# Side chain by side chain: a minibinder for a winged helix-turn-helix protein

The target is a DNA-binding winged helix-turn-helix (WHTH) domain-containing protein from Luteibacter.

Target sequence: MHTLYLFGPYRLEPALRTLYRDGVAVKLGSRAFDILVMLVERQGAVVTPRELMSVAWQGLVVGESNVRVQIANLRQALGNAREGARYIASIPGRGYMFLATVERLTDARARGETGPTWLGKTWSWRWVGPAM

Starting minibinder sequence: PSPAARELAFLRRLQRETARIRAEPDPREVQRRARAMRRLVIGQGRKSGASRTIIALLGLIGDGKDVDDSIEALELVLAADDDALAAQVAREQ

In silico complex, binder last:
């Protein structure tokens, strides 16, 4: 458990396989989660359907329509179809691109190195410093 | 004006032109405007990854391929680019 990503109201922790919105768990299927992680890790770059299939369907031969279904599920999970499209853009003939600004946190900052804080306190994502 | 502020002004010009293209009923006019916009982006020389995507989308629109989807994608990419650059301009002030 080493890296987490912050974008908009969301907190994504790939090692824990969790996504939260404002502290509330967001349900995602395993394949949609893998796709989200790749898109977020490559924020601002176009990721091809083949690359997404290789991550989410390792070793299986599937059609590109399966990626489209998972992108639709992701957009819905990120609010609704319209709001989610502002996070994940479809680039015709090329693939998909994650648009939101992503802040990346390291182990020490993500874990709260000053000891356990769950007793009498809630986790806070606001202690991320400014990126950029 | 700073380089970032000039770049932001250029991005906002592109957003206005994209809105005009979206509202344009004549497909030939849409294509002509997209090709002109593409030449402006290339000539401006901005070398971000978003610039490559913007140029590719304008090319599709200019060729009359996937026009509606490409306009939608272009609007989203330009808006995201504007948000990032506007934040940079604000920090420099």
């Amino acid at each position: 458990m080493h890296t987490l990503y912050l974008f908009g109201p969301y907190r994504l922790e790939p090692a824990l396989r969790t996504l939260y919105r404002d502290g509330v768990a967001v349900k995602l299927g395993s394949r949609a989660f893998d796709i989200l992680v790749m898109l977020v890790e490559r924020q601002g770059a176009v990721v091809t359907p083949r690359e997404l299939m290789s991550v989410a369907w390792q070793g299986l031969v599937v059609g590109e329509s399966n990626v489209r279904v998972q992108i639709a599920n992701l957009r819905q999970a990120l609010g609704n179809a319209r709001e989610g499209a502002r996070y994940i853009a479809s680039i015709p003939g090329r693939g998909y691109m994650f648009l939101a600004t992503v802040e990346r946190l390291t182990d020490a900052r993500a874990r709260g190195e000053t000891g356990p804080t769950w007793l009498g306190k809630t986790w806070s994502w606001r202690w991320v410093g400014p990126a950029m | 004006p700073s380089p970032a502020a000039r770049e932001l002004a250029f991005l906002r010009r592109l957003q206005r032109e994209t809105a005009r293209i979206r509202a344009e009923p004549d497909p030939r006019e849409v294509q002509r405007r997209a090709r002109a916009m593409r030449r402006l982006v290339i000539g401006q020389g901005r070398k971000s990854g978003a610039s490559r995507t913007i140029i590719a989308l304008l090319g599709l629109i200019g060729d009359g391929k996937d026009v509606d989807d490409s306009i939608e994608a272009l609007e989203l990419v330009l808006a995201a680019d504007d948000d990032a650059l506007a934040a940079q301009v604000a920090r420099e002030q």

All structures and binding effects here are computational predictions, with no experimental measurements behind them.

## Helices 3 and 4 near the target's Ile91, Met97 and Leu99

The predicted affinity of the T53M mutant comes out behind that of the starting design. Thr53, on binder helix 3, packs against the target's Ile91, and with methionine there the binder has no reliable binding pose. The longer side chain may not fit the space that threonine fills, and Thr53 stays.

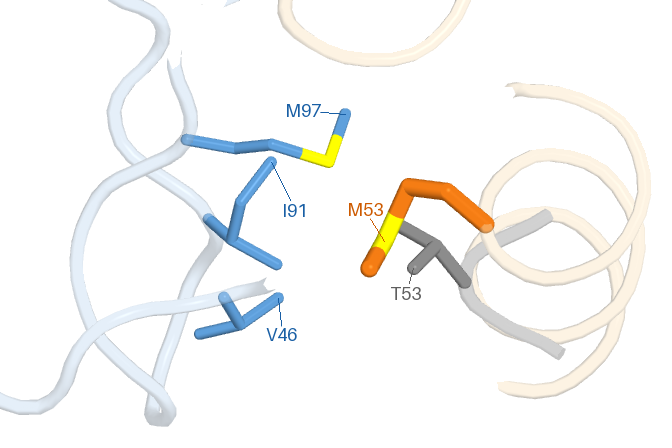
T53M beside the target's Val46, Ile91 and Met97, with the old side chain in gray, the new one in orange and target residues in blue. Only one of the repeated predictions is pictured each time, with dashes for its possible hydrogen bonds; some don't hold up in repeat predictions, and the text doesn't count them.

With A80S installed, the design is expected to be an inferior binder. Ala80, on binder helix 4, rests against the target's Leu99, whereas the serine mutant cannot be placed with confidence. A polar hydroxyl is probably a poor partner for leucine, and the starting design stands.

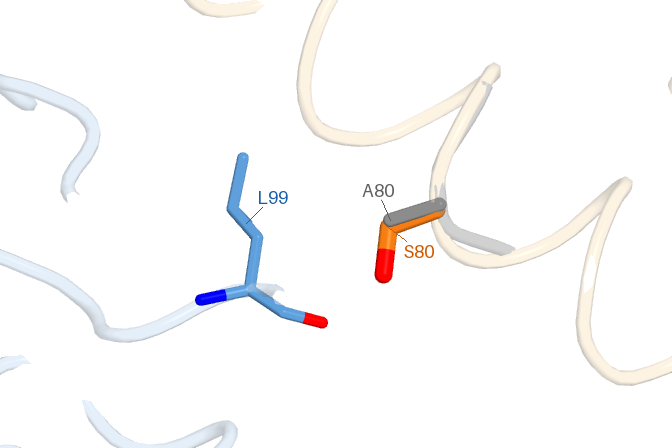
A80S laid onto the earlier design's pose, with the target's Leu99.

For A50T, the computed verdict is strongly beneficial. Ala50, on binder helix 3, has no steady contact with the target, while threonine just reaches the target's Gly44 and Met97. Elsewhere, the binder's Leu76 gains packing against the target's Ala85, and its Leu60 eases away from the target's Pro92. Threonine's light touch hardly explains so large a gain, so a subtle reseating of the binder may contribute. This mutant becomes the best design so far.

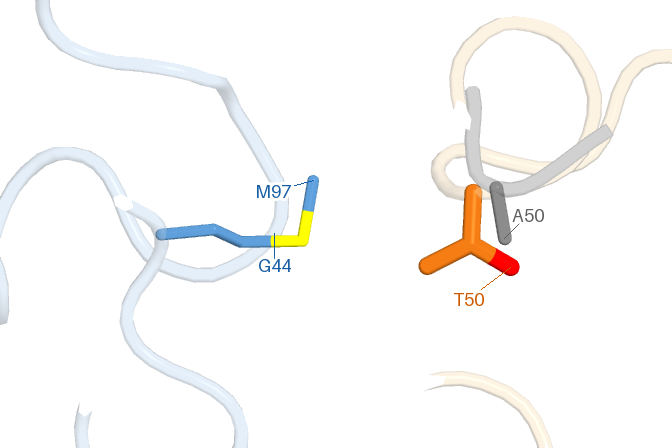
A50T with the target's Gly44 and Met97.

If T53F goes ahead, the best design so far is predicted to remain much the better binder. The binder's Thr53 now lies against both Ile91 and Met97 of the target, and phenylalanine leaves no dependable pose. Both methionine and phenylalanine fare worse here, which suggests limited room, although the loss of threonine's hydroxyl could also matter.

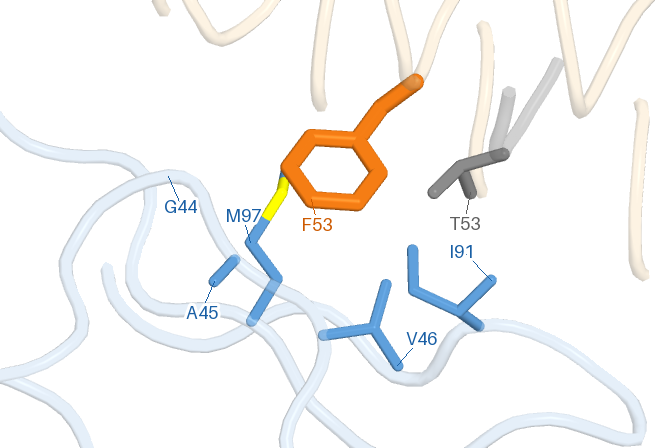
T53F among the target's Gly44, Ala45, Val46, Ile91 and Met97.

The V77F mutant's modelled grip on the target is far looser than before. Val77, on binder helix 4, grazes the target's Ile91, Met97 and Leu99. Those hydrophobic neighbours might seem to invite an aromatic ring, but the mutant yields no convincing complex. A light contact apparently need not mean there is a cavity to fill, and valine stays.

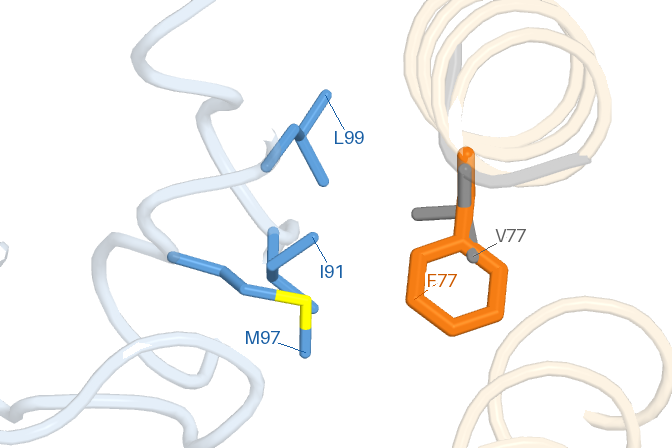
V77F laid onto the earlier design's pose, with the target's Ile91, Met97 and Leu99.

## From the target's Ala85 and Arg86 to its Pro92 loop

Set against the best design so far, the predicted affinity of L76I+A80V comes out far behind. The binder's Leu76 normally sits against Ala85 and Arg86 on a target helix, and its Ala80 against the target's Leu99. The double mutant has no trustworthy pose. Both new side chains branch close to the backbone, which may be awkward on a closely packed helix, but neither can be blamed individually.

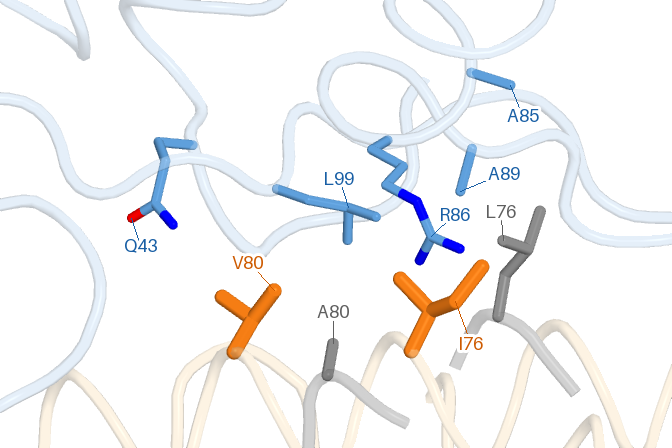
L76I+A80V with the target's Gln43, Ala85, Arg86, Ala89 and Leu99.

With L60V+D66N in place, the design is predicted to be a much poorer binder. Leu60 on binder helix 3 brushes the target's Pro92, and Asp66 in the following binder loop packs against the same proline. Once the first is shortened and the second loses its charge, the binder's placement becomes uncertain. Either change could be responsible, and neither is kept.

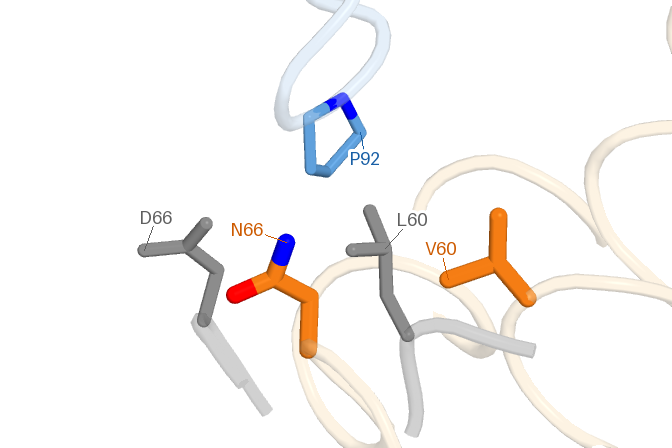
L60V+D66N around the target's Pro92.

The computed verdict on L57M+L76K is strongly detrimental. The binder's Leu57 lightly touches the target's Ile91 and Pro92, while its Leu76 meets the target's Ala85 and Arg86. No reliable pose emerges after the substitutions. Lysine would bring a positive charge close to that arginine, a plausible penalty, though its effect cannot be separated from that of the methionine.

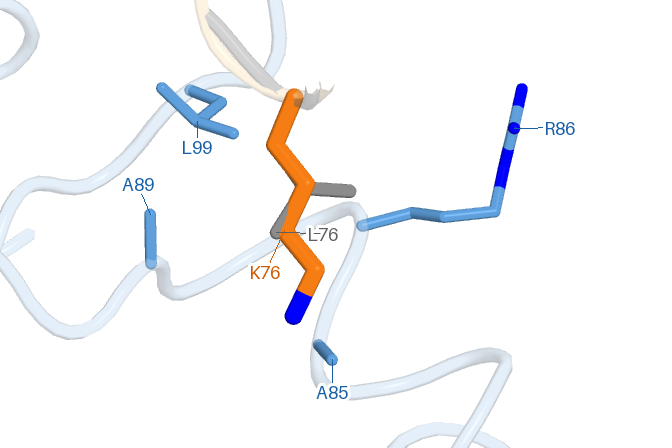
L76K laid onto the earlier design's pose, with the target's Ala85, Arg86, Ala89 and Leu99.

If A56Y goes ahead, the best design so far is expected to be outperformed. Ala56, on binder helix 3, only skims the target's Arg94 at this stage. Tyrosine packs against the target's Ile91 and Arg94 and forms a hydrogen bond to the backbone of its Pro92. The site seems to suit both parts of tyrosine, offering nonpolar surface for the ring and a backbone carbonyl for the hydroxyl. A56Y is carried forward alongside A50T.

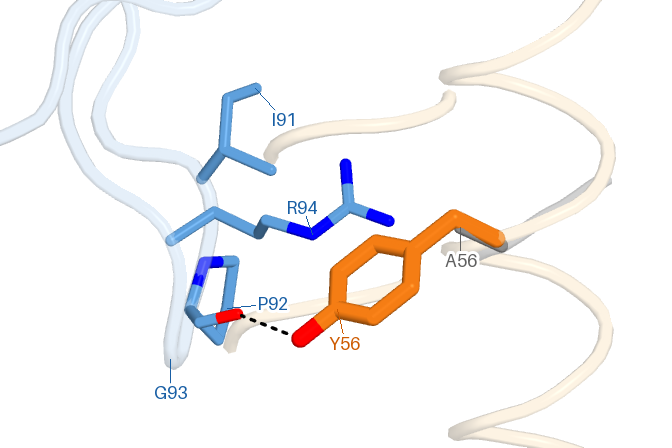
A56Y with the target's Ile91, Pro92, Gly93 and Arg94.

## Along helices 3 and 4 and the loop at binder position 48

The A80L mutant's predicted hold on the target is much weaker than before. Like alanine, leucine at binder position 80 packs against the target's Leu99. The binder's Leu76, however, gives up its packing on the target's Arg86 and meets Leu99 too. The extra bulk appears to disturb how helix 4 sits. Together with the serine result, this suggests that position 80 is best kept both small and nonpolar.

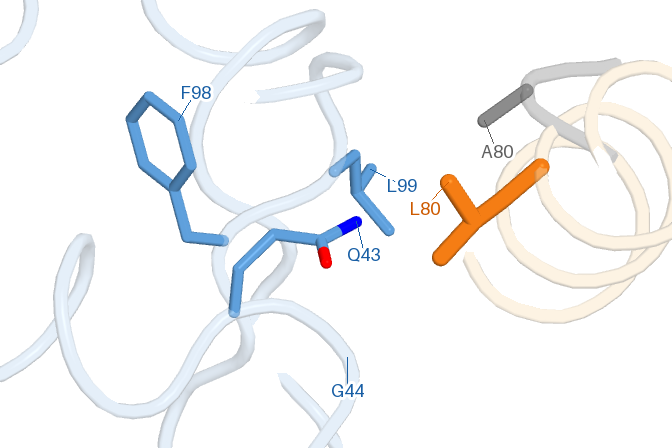
A80L with the target's Gln43, Gly44, Phe98 and Leu99.

In computed affinity, L57M+D69L falls far behind the best design so far. The original contacts are slight: binder Leu57 with the target's Ile91 and Pro92, and binder Asp69, on helix 4, with that same proline. The mutant settles into no clear pose. L57M has now appeared in two unfavorable pairs, which makes it suspect, but its partner could be the cause each time.

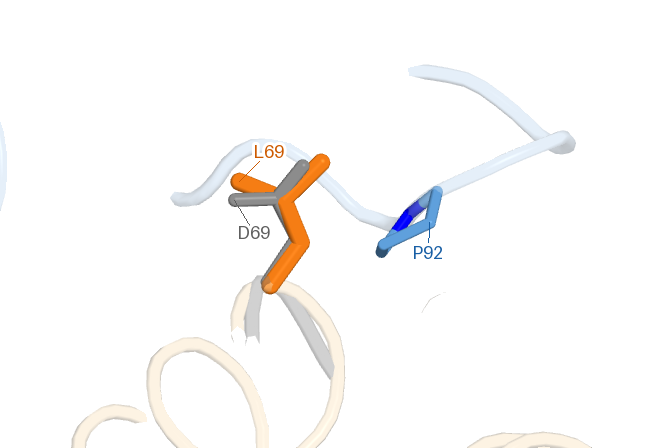
D69L laid onto the earlier design's pose, with the target's Pro92.

With S48D installed, the design is expected to be a roughly equivalent binder. Position 48 lies in a binder loop, where neither serine nor aspartate makes a lasting contact with the target. The added charge seems to matter little by itself, and the best design so far is unchanged.

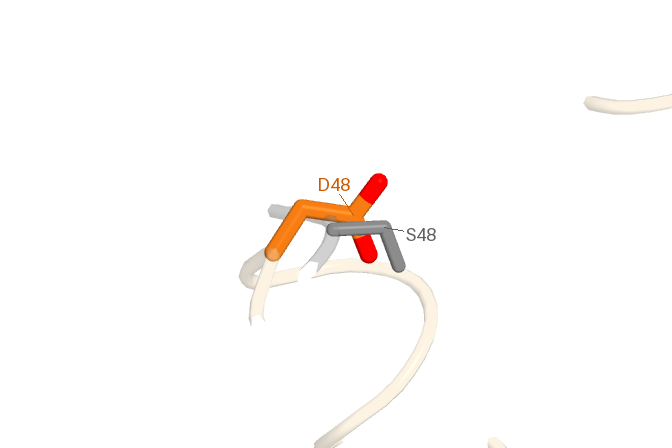
S48D, with no target residue close enough to be drawn.

For L57K, the predicted effect is severely detrimental. Leucine's light contacts with the target's Ile91 and Pro92 give way to a different pose, in which the binder's Lys57 hydrogen bonds to the backbone of the target's Leu16 and leans on its Arg17. A charge is probably unwelcome at the original nonpolar site. The new hydrogen bond comes with a less favorable arrangement overall, and Leu57 stays.

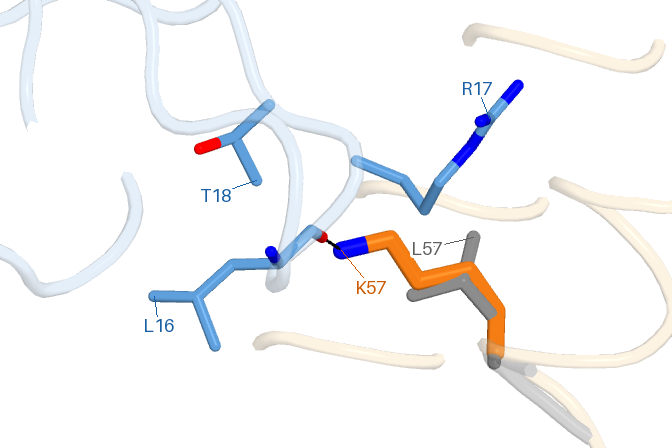
L57K with the old binder laid onto the new pose, beside the target's Leu16, Arg17 and Thr18.

## The rim of the interface and beyond

If D81L goes ahead, the best design so far is predicted to be about matched. Asp81, on binder helix 4, has no steady target contact, whereas leucine packs against the target's Trp125 and Trp127 in a shifted pose. The binder's Phe10 and Arg46 also reach Trp127, and its Thr50 gains a hydrogen bond to the backbone of the target's Gly44. Why these additions bring no benefit is unclear from the contacts, and the substitution is left out.

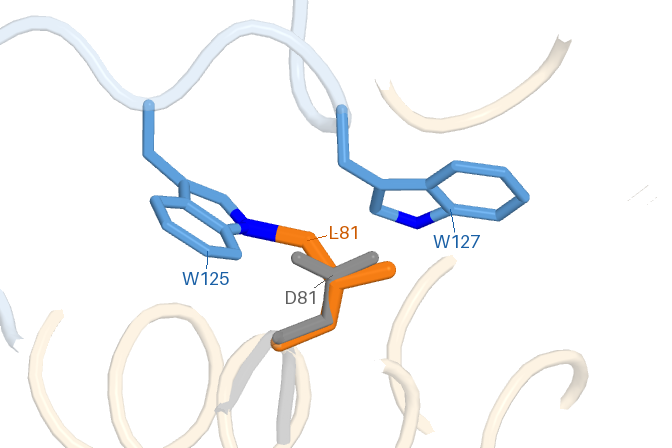
D81L with the old binder laid onto the new pose, beside the target's Trp125 and Trp127.

The V30T mutant's modelled grip is neither appreciably tighter nor looser than before. Position 30 is on binder helix 2, and neither residue engages the target from there. Threonine is also close to valine in shape, which may help the binder tolerate it. Val30 is retained.

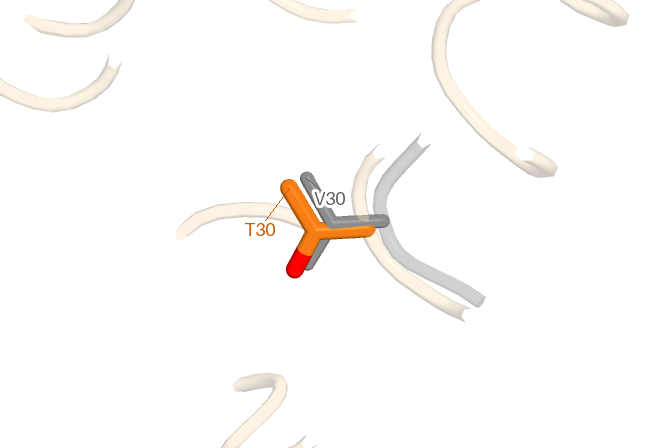
V30T, with no target residue near enough to show.

The predicted affinity of L11V+S48D comes out ahead of the best design so far. Neither position 11, on binder helix 1, nor position 48, in a binder loop, contacts the target steadily before or after. Since S48D alone makes little difference in the same design, the gain seems to depend on L11V, either by itself or together with the aspartate. The contacts do not explain it, though a change in the binder's internal packing is possible. Both substitutions are kept.

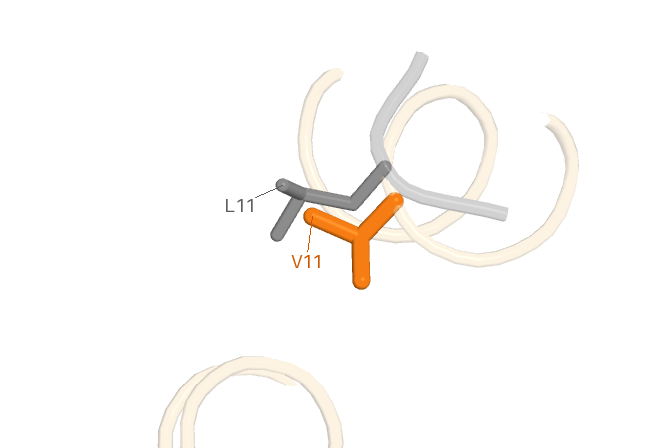
L11V, with no target residue within drawing range.

## What this target wants from a binder

The best design overall carries L11V+S48D+A50T+A56Y. It is predicted to bind far better than the starting design, and its interface is modelled with confidence.

Final sequence: PSPAARELAFVRRLQRETARIRAEPDPREVQRRARAMRRLVIGQGRKDGTSRTIIYLLGLIGDGKDVDDSIEALELVLAADDDALAAQVAREQ

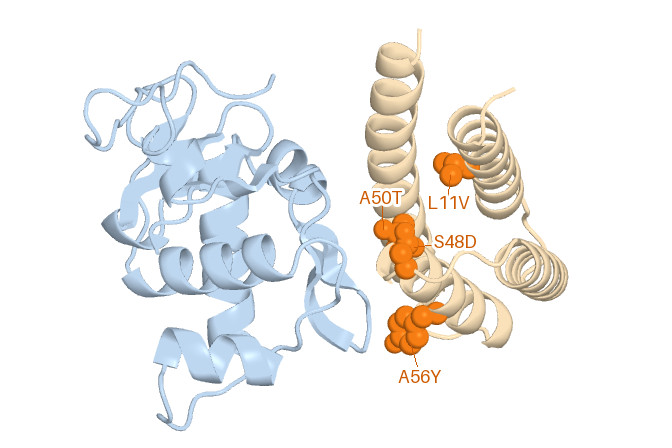
The whole final complex, with the target in pale blue, the binder in pale orange and the side chains that differ from the start as orange spheres.

The predictions favor a closely fitted, largely nonpolar face built from binder helices 3 and 4. On helix 3, a compact Thr53 covers the target's Ile91 and Met97, while Tyr56 lies against the target's Ile91 and Arg94 and hydrogen bonds to its Pro92 backbone. The binder's Leu60 and loop residue Asp66 both pack against that proline. On helix 4, a hydrophobic Leu76 meets the target's Ala85 and Arg86, and a small, nonpolar Ala80 meets its Leu99. Threonine is strongly favored over alanine at binder position 50, and the binder's Val11 and Asp48, taken as a pair, appear to help indirectly.

Extra size pays off in the models at binder positions 50 and 56, but they disfavor bulky replacements at 53, 77 and 80, serine at 80 and lysine at 57. They also support keeping the binder's Leu60, Asp66, Asp69 and Leu76, although that evidence comes only from paired substitutions. Contacts gained by moving the binder bring no predicted advantage here, so the favored approach is to preserve the fit around the target's Ile91, Pro92, Met97 and Leu99 and extend side chains only where there appears to be room.